A binder at this site on CutA, an archaeal divalent-cation tolerance protein, had to suit two kinds of surface at once: helices rich in lysine and arginine, and strands and loops where aromatic rings lay among charged groups.

The target sequence was: MMEETDSLVQIMTTVDSLKKAEVLARRLVEERYAACSQVLGPIKSTYWWEGRVERAEEWLIIFKTLNSLVEKATLEIERRHPYKTPEIILSGPHEASEGYLKWIKQVLGSE

The starting antibody Fv was: VH: QVQLVQSGAEVKKPGASVKVSCKAFGYTFTSYDIHWVRQAPGQGLEWVGWIDAGDGKTNYAQKFQGRVTMTRDTSISTAYMELSRLRSDDTAVYYCARDLKSPHTLYPIGYWGQGTMVTVSS VL: DIQMTQSPSSVSASVGDRVTIACRASQSIDFLLNWYQQRPGKAPQLLIYAEDELASGVPSRFSGSGSGTDFTLTINSLQPEDFATYYCQQILGGHGTFGGGTKLEIK

Folding the sequences together gives this model.
């Protein structure tokens, strides 16, 4: 019954270095803000800045966590992020295979 | 082309306040943070805090919380740092500095003003 | 607040020497550390950001490394223009605590 209100959420963020992405990804998992993380890249980012379209190479990090932890995880990502205004996008709630969701709850529920 | 120009030297008595200005040139003022850093004579650098020039949010070092106020006037691209209840150990050069960032990259402090000497003496 | 301890407080070296300067954080700050150079009478200038990224125009003889709490600035072939004071700065959470500085003197 406690488990029925808690759901899988993904948190996505980007950084401009693979090394820095791996550090941030490891930090959040080690401290149990997320059950796992995945680093994808390089990606090509295109965005407006100071009236111009700029381009950068970045790495995307995806964290798998529970809805109940999203606020704490987001604050820790912001605290450790090298950007002033980091991309932090929440996706979910998601359905997941039964075993995967059970594993996530087990890893994060022991906190 | 980025330039930060600070107000002139100030002499104050203990207990007074000082307000240092920092006028920005050569960039979109509201897109960046302005940091304030001080350096007592013969001493190291001490971070005072920053202000977001766009929305006015501030972040102060714990040591200065309650005595420092940072503001800005976007119409003249100017940031201000006011330090109250001055003591002799507040004597320092006060620098303003801008970060190097865009919203998608790291933003270390990269452009510095010339510094403003503030002397607190009786 | 995070304390930054910088060592040594001063060092003397000759042109051509390899010099290392250490900085330690009171807690892990990951890669969120910058290095600055300050020549006498001048404002500081950025050397290295995010632990090991050289700022624009900085010679490749400068390098940075770290382990989350322990950080090193290295100058691999000291030049006369490198006579200055060097500061580390942590930026965890958008804060900006500096180390106490290391004065580099050329013999």
């Amino acid at each position: 019954m406690m488990e029925e209100t808690d759901s899988l959420v993904q948190i996505m963020t980007t950084v401009d270095s693979l090394k820095k992405a791996e550090v941030l990804a490891r930090r959040l998992v080690e401290e149990r803000y997320a059950a796992c993380s995945q680093v994808l890249g390089p990606i090509k980012s295109t965005y407006w800045w100071e009236g111009r379209v700029e381009r950068a190479e970045e790495w995307l990090i995806i964290f798998k966590t529970l809805n109940s932890l999203v606020e704490k995880a987001t604050l820790e990502i912001e605290r450790r992020h090298p950007y002033k205004t980091p991309e932090i996008i929440l996706s979910g709630p998601h359905e997941a295979s039964e075993g995967y969701l059970k594993w996530i709850k087990q890893v994060l529920g022991s906190e | 082309q980025v330039q930060l120009v600070q107000s002139g030297a100030e002499v104050k008595k203990p207990g007074a306040s000082v307000k240092v200005s920092c006028k920005a040139f050569g960039y979109t003022f509201t897109s960046y943070d302005i940091h304030w850093v001080r350096q007592a004579p013969g001493q190291g650098l001490e971070w005072v805090g920053w202000i977001d020039a766009g929305d006015g949010k501030t972040n102060y070092a714990q040591k200065f919380q309650g005595r420092v106020t940072m503001t800005r006037d976007t119409s003249i691209s100017t940031a201000y740092m006011e330090l109250s209840r001055l003591r002799s150990d507040d004597t320092a050069v006060y620098y303003c500095a801008r970060d190097l960032k865009s919203p998608h990259t790291l933003y270390p402090i990269g452009y510095w003003g010339q510094g403003t000497m503030v002397t607190v003496s009786s | 607040d995070i304390q930054m301890t910088q060592s040594p407080s001063s060092v003397s070296a000759s042109v051509g020497d390899r010099v290392t300067i250490a900085c330690r954080a009171s807690q892990s700050i990951d890669f969120l550390l910058n290095w600055y150079q300050q020549r006498p009478g001048k404002a500081p200038q950025l050397l290295i950001y995010a632990e090991d990224e050289l700022a624009s125009g900085v010679p490749s003889r400068f390098s940075g490394s770290g382990s989350g709490t322990d950080f090193t600035l290295t100058i691999n072939s000291l030049q006369p223009e490198d006579f200055a004071t060097y500061y580390c700065q942590q930026i965890l959470g958008g804060h900006g605590t500096f180390g106490g500085g290391t004065k580099l003197e050329i013999k």

Binder residues are marked VH or VL, all others belong to the target, and numbering is sequential along each chain. Every structure and outcome here came from computation, with nothing measured in an assay. Each step modified the parent sequence, meaning the best design up to that point.

The first step, VH Thr28Asn/VL Leu32Trp, replaced a CDR-H1 threonine lying against Glu50 and a CDR-L1 leucine resting on Arg80 and Pro82. This variant was predicted to bind far worse and was dropped. The complex could not be modelled reliably, so crowding by the bulky tryptophan was only a possible explanation.

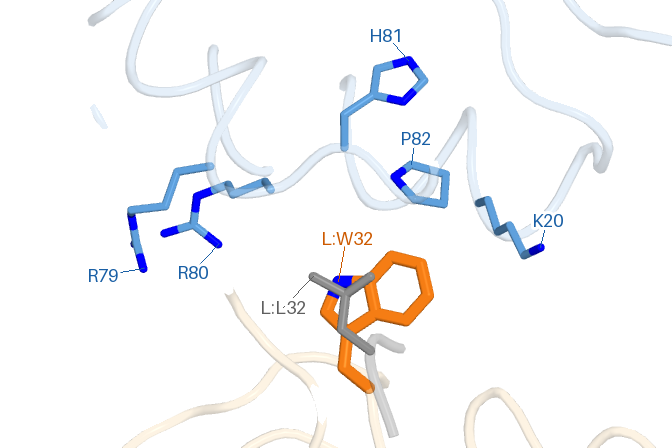
VL Leu32Trp near Arg80 and Pro82, with the old side chain gray, the new one orange and target residues blue. The close-ups each come from a single predicted structure, whose polar contacts are dashed; the text follows the consensus of the predictions, so the two can differ.

VH Thr105Ser/Tyr107Phe trimmed two CDR-H3 residues: the threonine had grazed Asp16, Pro82 and Tyr83, and the tyrosine had leaned on Tyr83 and Lys84. With both replacements made, the modelled grip was about as tight as before, and the parent sequence stood. Serine remained peripheral and phenylalanine kept the Lys84 contact, suggesting that the tyrosine hydroxyl mattered little here.

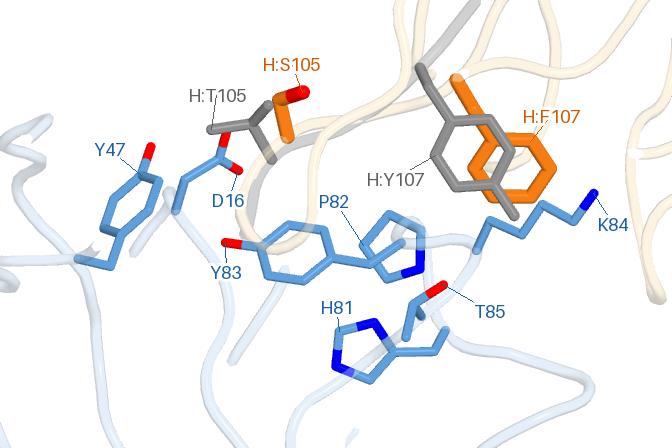
VH Thr105Ser/Tyr107Phe beside Asp16, Pro82, Tyr83 and Lys84.

VH Pro103Leu/Thr105Met changed the same threonine along with a proline that touched Trp49. The pair was expected to improve binding and was carried forward. Leucine met Tyr47 and methionine met Tyr83, although VH His104 lost its packing against Tyr47. Larger nonpolar side chains probably covered these rings better, but neither could be credited alone.

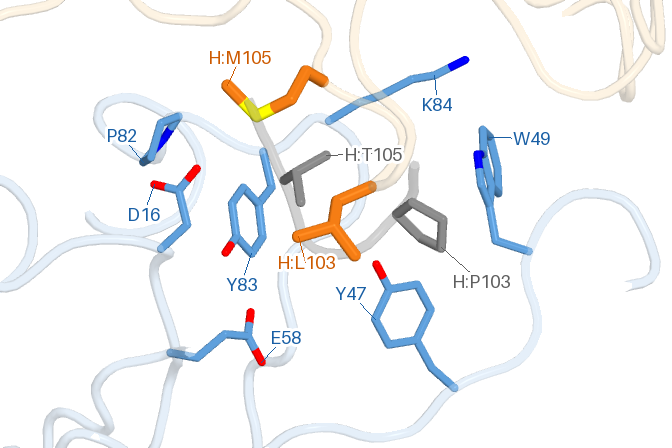
VH Pro103Leu/Thr105Met among Tyr47, Trp49 and Tyr83.

In CDR-L3, VL Leu92Glu put an acid where leucine had lain against Arg79 and Arg80. With it in the sequence, predicted affinity was far lower, and it was discarded. No dependable structure emerged. Arginine offers a hydrocarbon stem as well as a charge, and the leucine may have been needed to cover those stems.

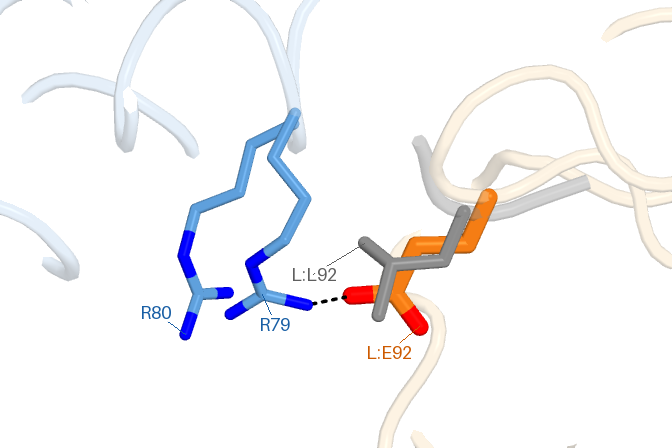
VL Leu92Glu next to Arg79 and Arg80.

VH Asp52Leu/VL Leu32Ile removed a CDR-H2 salt bridge to Lys84 and reshaped the side chain on Arg80 and Pro82. The variant bound far worse in the prediction and was set aside, again without a trustworthy pose. Either the lost charge pairing or the altered branching could have been responsible.

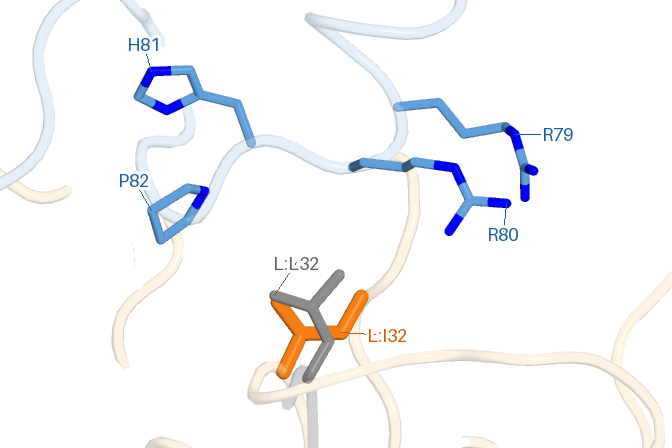
VL Leu32Ile alongside Arg80 and Pro82.

VH Leu106Pro replaced a CDR-H3 leucine that, in the current parent sequence, touched Lys84. Once it was made, the binder was predicted to grip more tightly, so the proline stayed. It settled against Pro82 and Tyr83, while VH Tyr32 and VH Lys101 gained contacts with Trp49 and VH His104 regained Tyr47. VH Met105 lost Tyr83, and VL Ser28 lost a hydrogen bond to Arg80. Proline restricts the backbone and may have favored a loop shape that fitted better overall.

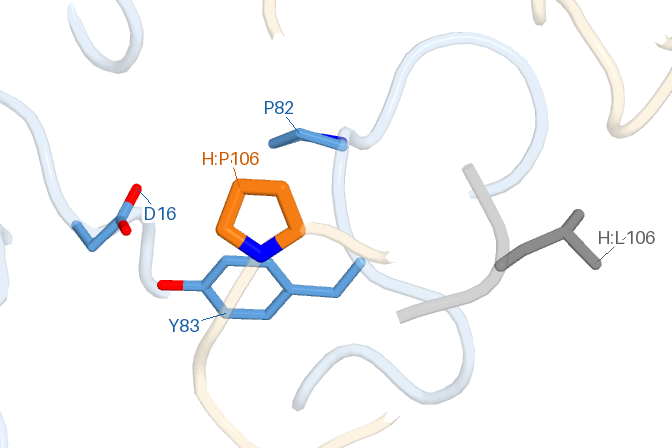
VH Leu106Pro near Asp16, Pro82 and Tyr83, with the earlier binder overlaid on the new pose.

VH Leu103Phe/VL Gly93Ala enlarged a leucine now contacting Tyr47, Trp49 and Thr85, and a glycine whose backbone hydrogen-bonded to that of Arg79. The pair was expected to weaken binding and was not kept. Those contacts all survived, and alanine even added packing against Arg79, so the contacts did not explain the decline.

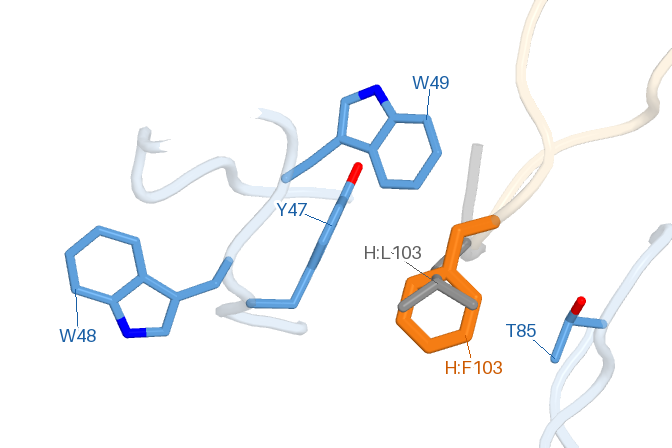
VH Leu103Phe with Tyr47, Trp49 and Thr85.

VH Leu100Gly/VL Gly94Arg altered positions in CDR-H3 and CDR-L3 that had no lasting contact with the target. With both in place, computed affinity was higher, and this became the parent sequence. The new glycine formed a backbone hydrogen bond to Lys84, the arginine lay against that lysine, and VH Asp99 gained a salt bridge to it. A closer fit around Lys84 was the likely benefit, though the two replacements were never separated.

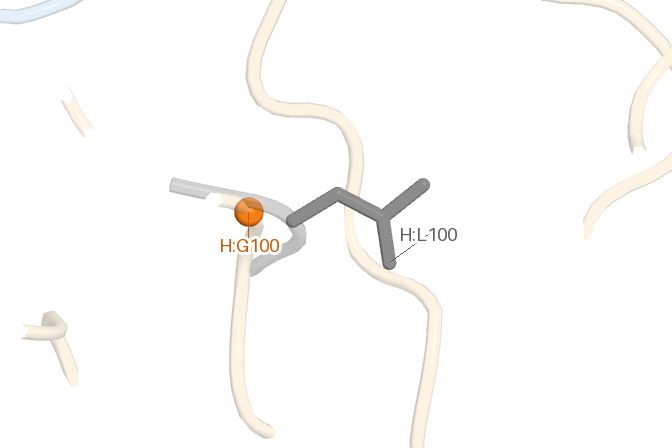
VH Leu100Gly, with no target residue near enough to be drawn.

VH Leu103Pro/Tyr107Phe changed a leucine resting on Trp49 and Thr85 and a tyrosine spanning Pro82, Tyr83 and Lys84. The prediction for this variant was much poorer binding, and it was rejected. Both new residues merely brushed the target, and the bond from VH Gly100 to Lys84 vanished. Since the phenylalanine had been tolerated earlier, proline was the likelier cause.

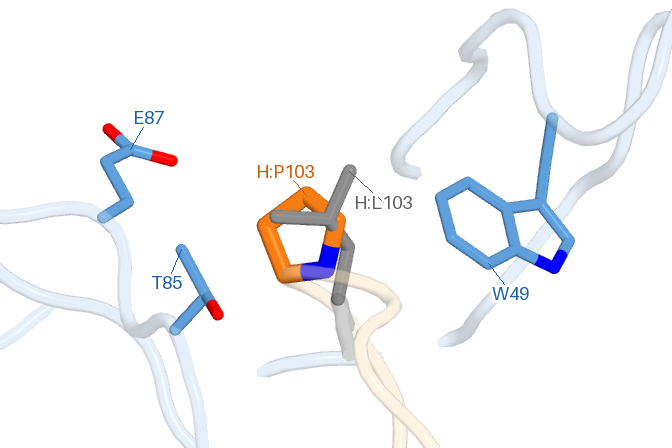
VH Leu103Pro near Trp49, Thr85 and Glu87.

VH Leu103Pro/VL Ile29Val paired the same loss of leucine with the shortening of a CDR-L1 isoleucine that skimmed Arg80. So altered, the binder was modelled as gripping far more loosely than the parent sequence, which was retained. Proline touched Trp49 but not Thr85, valine made no stable contact, and VH Gly100, VH Lys101 and VH Ser102 each lost an interaction. Proline at this position plausibly distorted the neighboring loop.

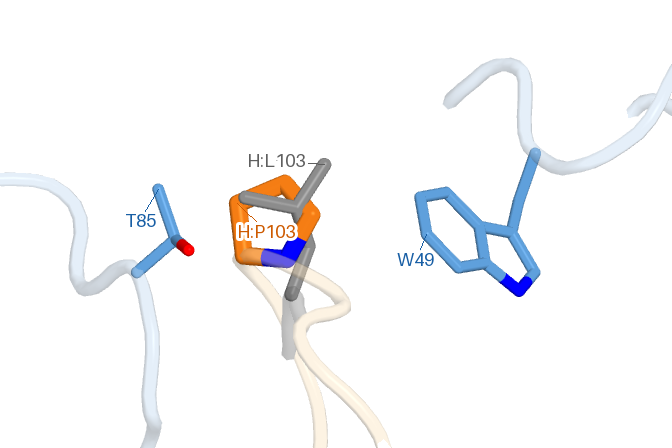
VH Leu103Pro beside Trp49 and Thr85.

VH Ser31Thr added a methyl group to a CDR-H1 serine that sat against Trp49. It was expected to leave binding much as it was, and was not adopted. Threonine met the same ring, so the extra carbon apparently offered little.

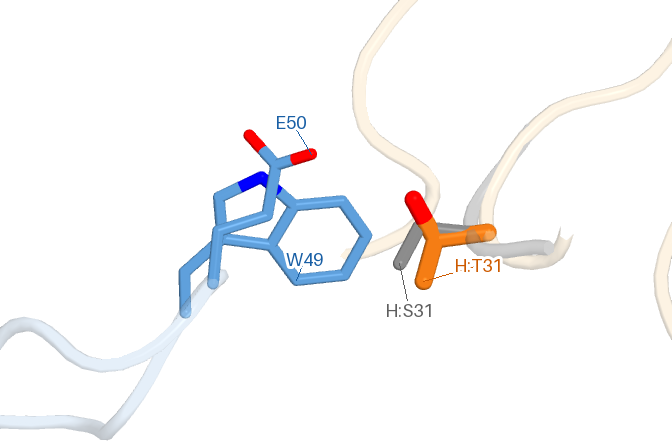
VH Ser31Thr next to Trp49 and Glu50.

VH Lys101Leu/His104Arg returned to CDR-H3. The lysine had hydrogen-bonded to Tyr47, lain along Trp49 and paired with Glu54, while the histidine had touched Tyr47 and hydrogen-bonded to Glu58 and, through the backbone, Tyr83. With these replacements, predicted affinity fell sharply, and the parent sequence stood. Leucine made only a backbone hydrogen bond to Trp49, and arginine lay against Tyr47 and Tyr83. Losing both glutamate partners probably contributed.

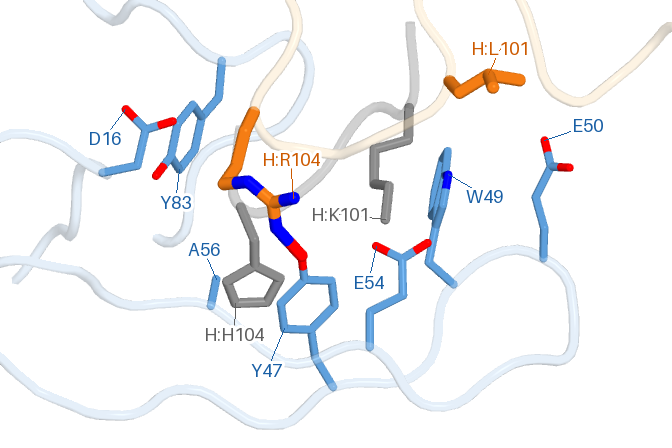
VH Lys101Leu/His104Arg among Tyr47, Trp49, Glu54 and Tyr83.

VH Thr28Ser/Leu103Ile modified a threonine hydrogen-bonded to Glu50 and the leucine on Trp49 and Thr85. This variant was predicted to bind about equally well and was not carried forward. Serine kept the backbone bond to Glu50 but not the side-chain one, and isoleucine covered Tyr47, Trp49 and Thr85. Close chemical relatives seemed acceptable at both positions.

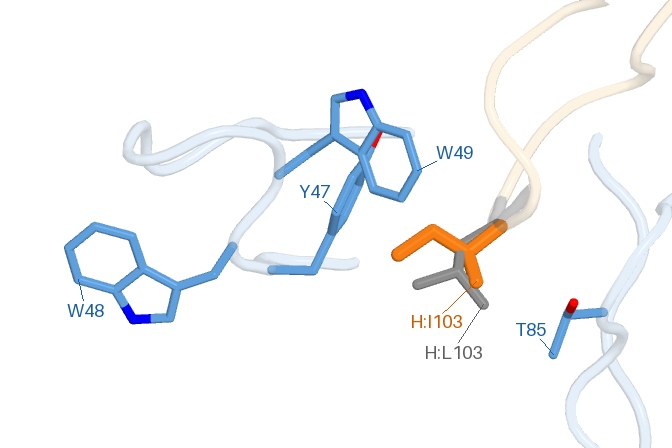
VH Leu103Ile with Tyr47, Trp49 and Thr85.

VL Asp30Gln neutralized a CDR-L1 aspartate that touched Val23 and formed salt bridges with Arg27 and Arg80. After this replacement the modelled grip was looser, so aspartate stayed. Glutamine still reached Val23 and hydrogen-bonded to Arg80, but a neutral amide apparently could not stand in for a negative charge between two arginines.

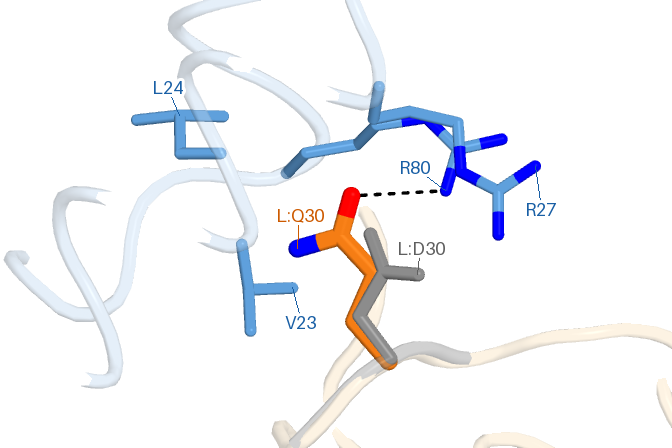
VL Asp30Gln near Val23, Arg27 and Arg80.

VH Lys101Ile changed only the lysine that engaged Tyr47, Trp49 and Glu54. It was expected to weaken binding and was left out. Isoleucine just grazed Trp49, and contacts around Lys84 were rearranged. Lysine probably suited this spot because its long stem could lie on the ring while its amine reached polar partners.

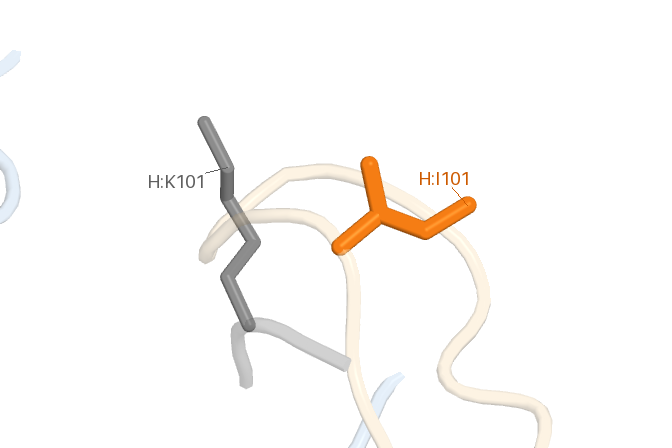
VH Lys101Ile, with the earlier binder overlaid on the new pose and no target residue near enough to be drawn.

The best design combined VH Leu100Gly/Pro103Leu/Thr105Met/Leu106Pro with VL Gly94Arg. It was predicted to bind far better than the start, with a confidently modelled interface.

Its sequence was: VH: QVQLVQSGAEVKKPGASVKVSCKAFGYTFTSYDIHWVRQAPGQGLEWVGWIDAGDGKTNYAQKFQGRVTMTRDTSISTAYMELSRLRSDDTAVYYCARDGKSLHMPYPIGYWGQGTMVTVSS VL: DIQMTQSPSSVSASVGDRVTIACRASQSIDFLLNWYQQRPGKAPQLLIYAEDELASGVPSRFSGSGSGTDFTLTINSLQPEDFATYYCQQILGRHGTFGGGTKLEIK

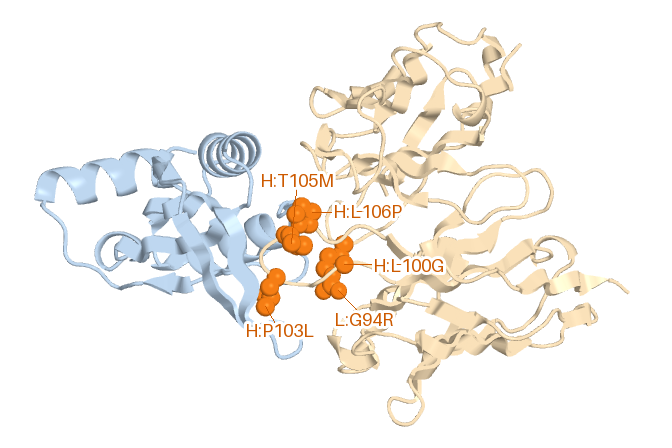
The whole final complex, with the target pale blue, the binder pale orange and side chains that differ from the start as orange spheres.

Against the basic helices, the predictions favored a mixture of acids and nonpolar side chains. VL Asp30 paired with Arg27 and Arg80, and CDR-L2 acids, never varied, faced Lys19 and Lys20. Leucine remained the preferred residue at VL 92 and also at VL 32, though the latter was only changed alongside other positions.

On the aromatic side, CDR-H1 met Trp49 and Glu50, and the favored CDR-H3 had lysine at VH 101, leucine or isoleucine at VH 103 and proline at VH 106. VH His104 engaged Glu58, while VH Asp33, VH Asp99 and the VH Gly100 backbone held Lys84. The predictions argued against proline at VH 103, a purely aliphatic side chain at VH 101, loss of the charge at VL 30, and an acid at VL 92, even with arginines close by.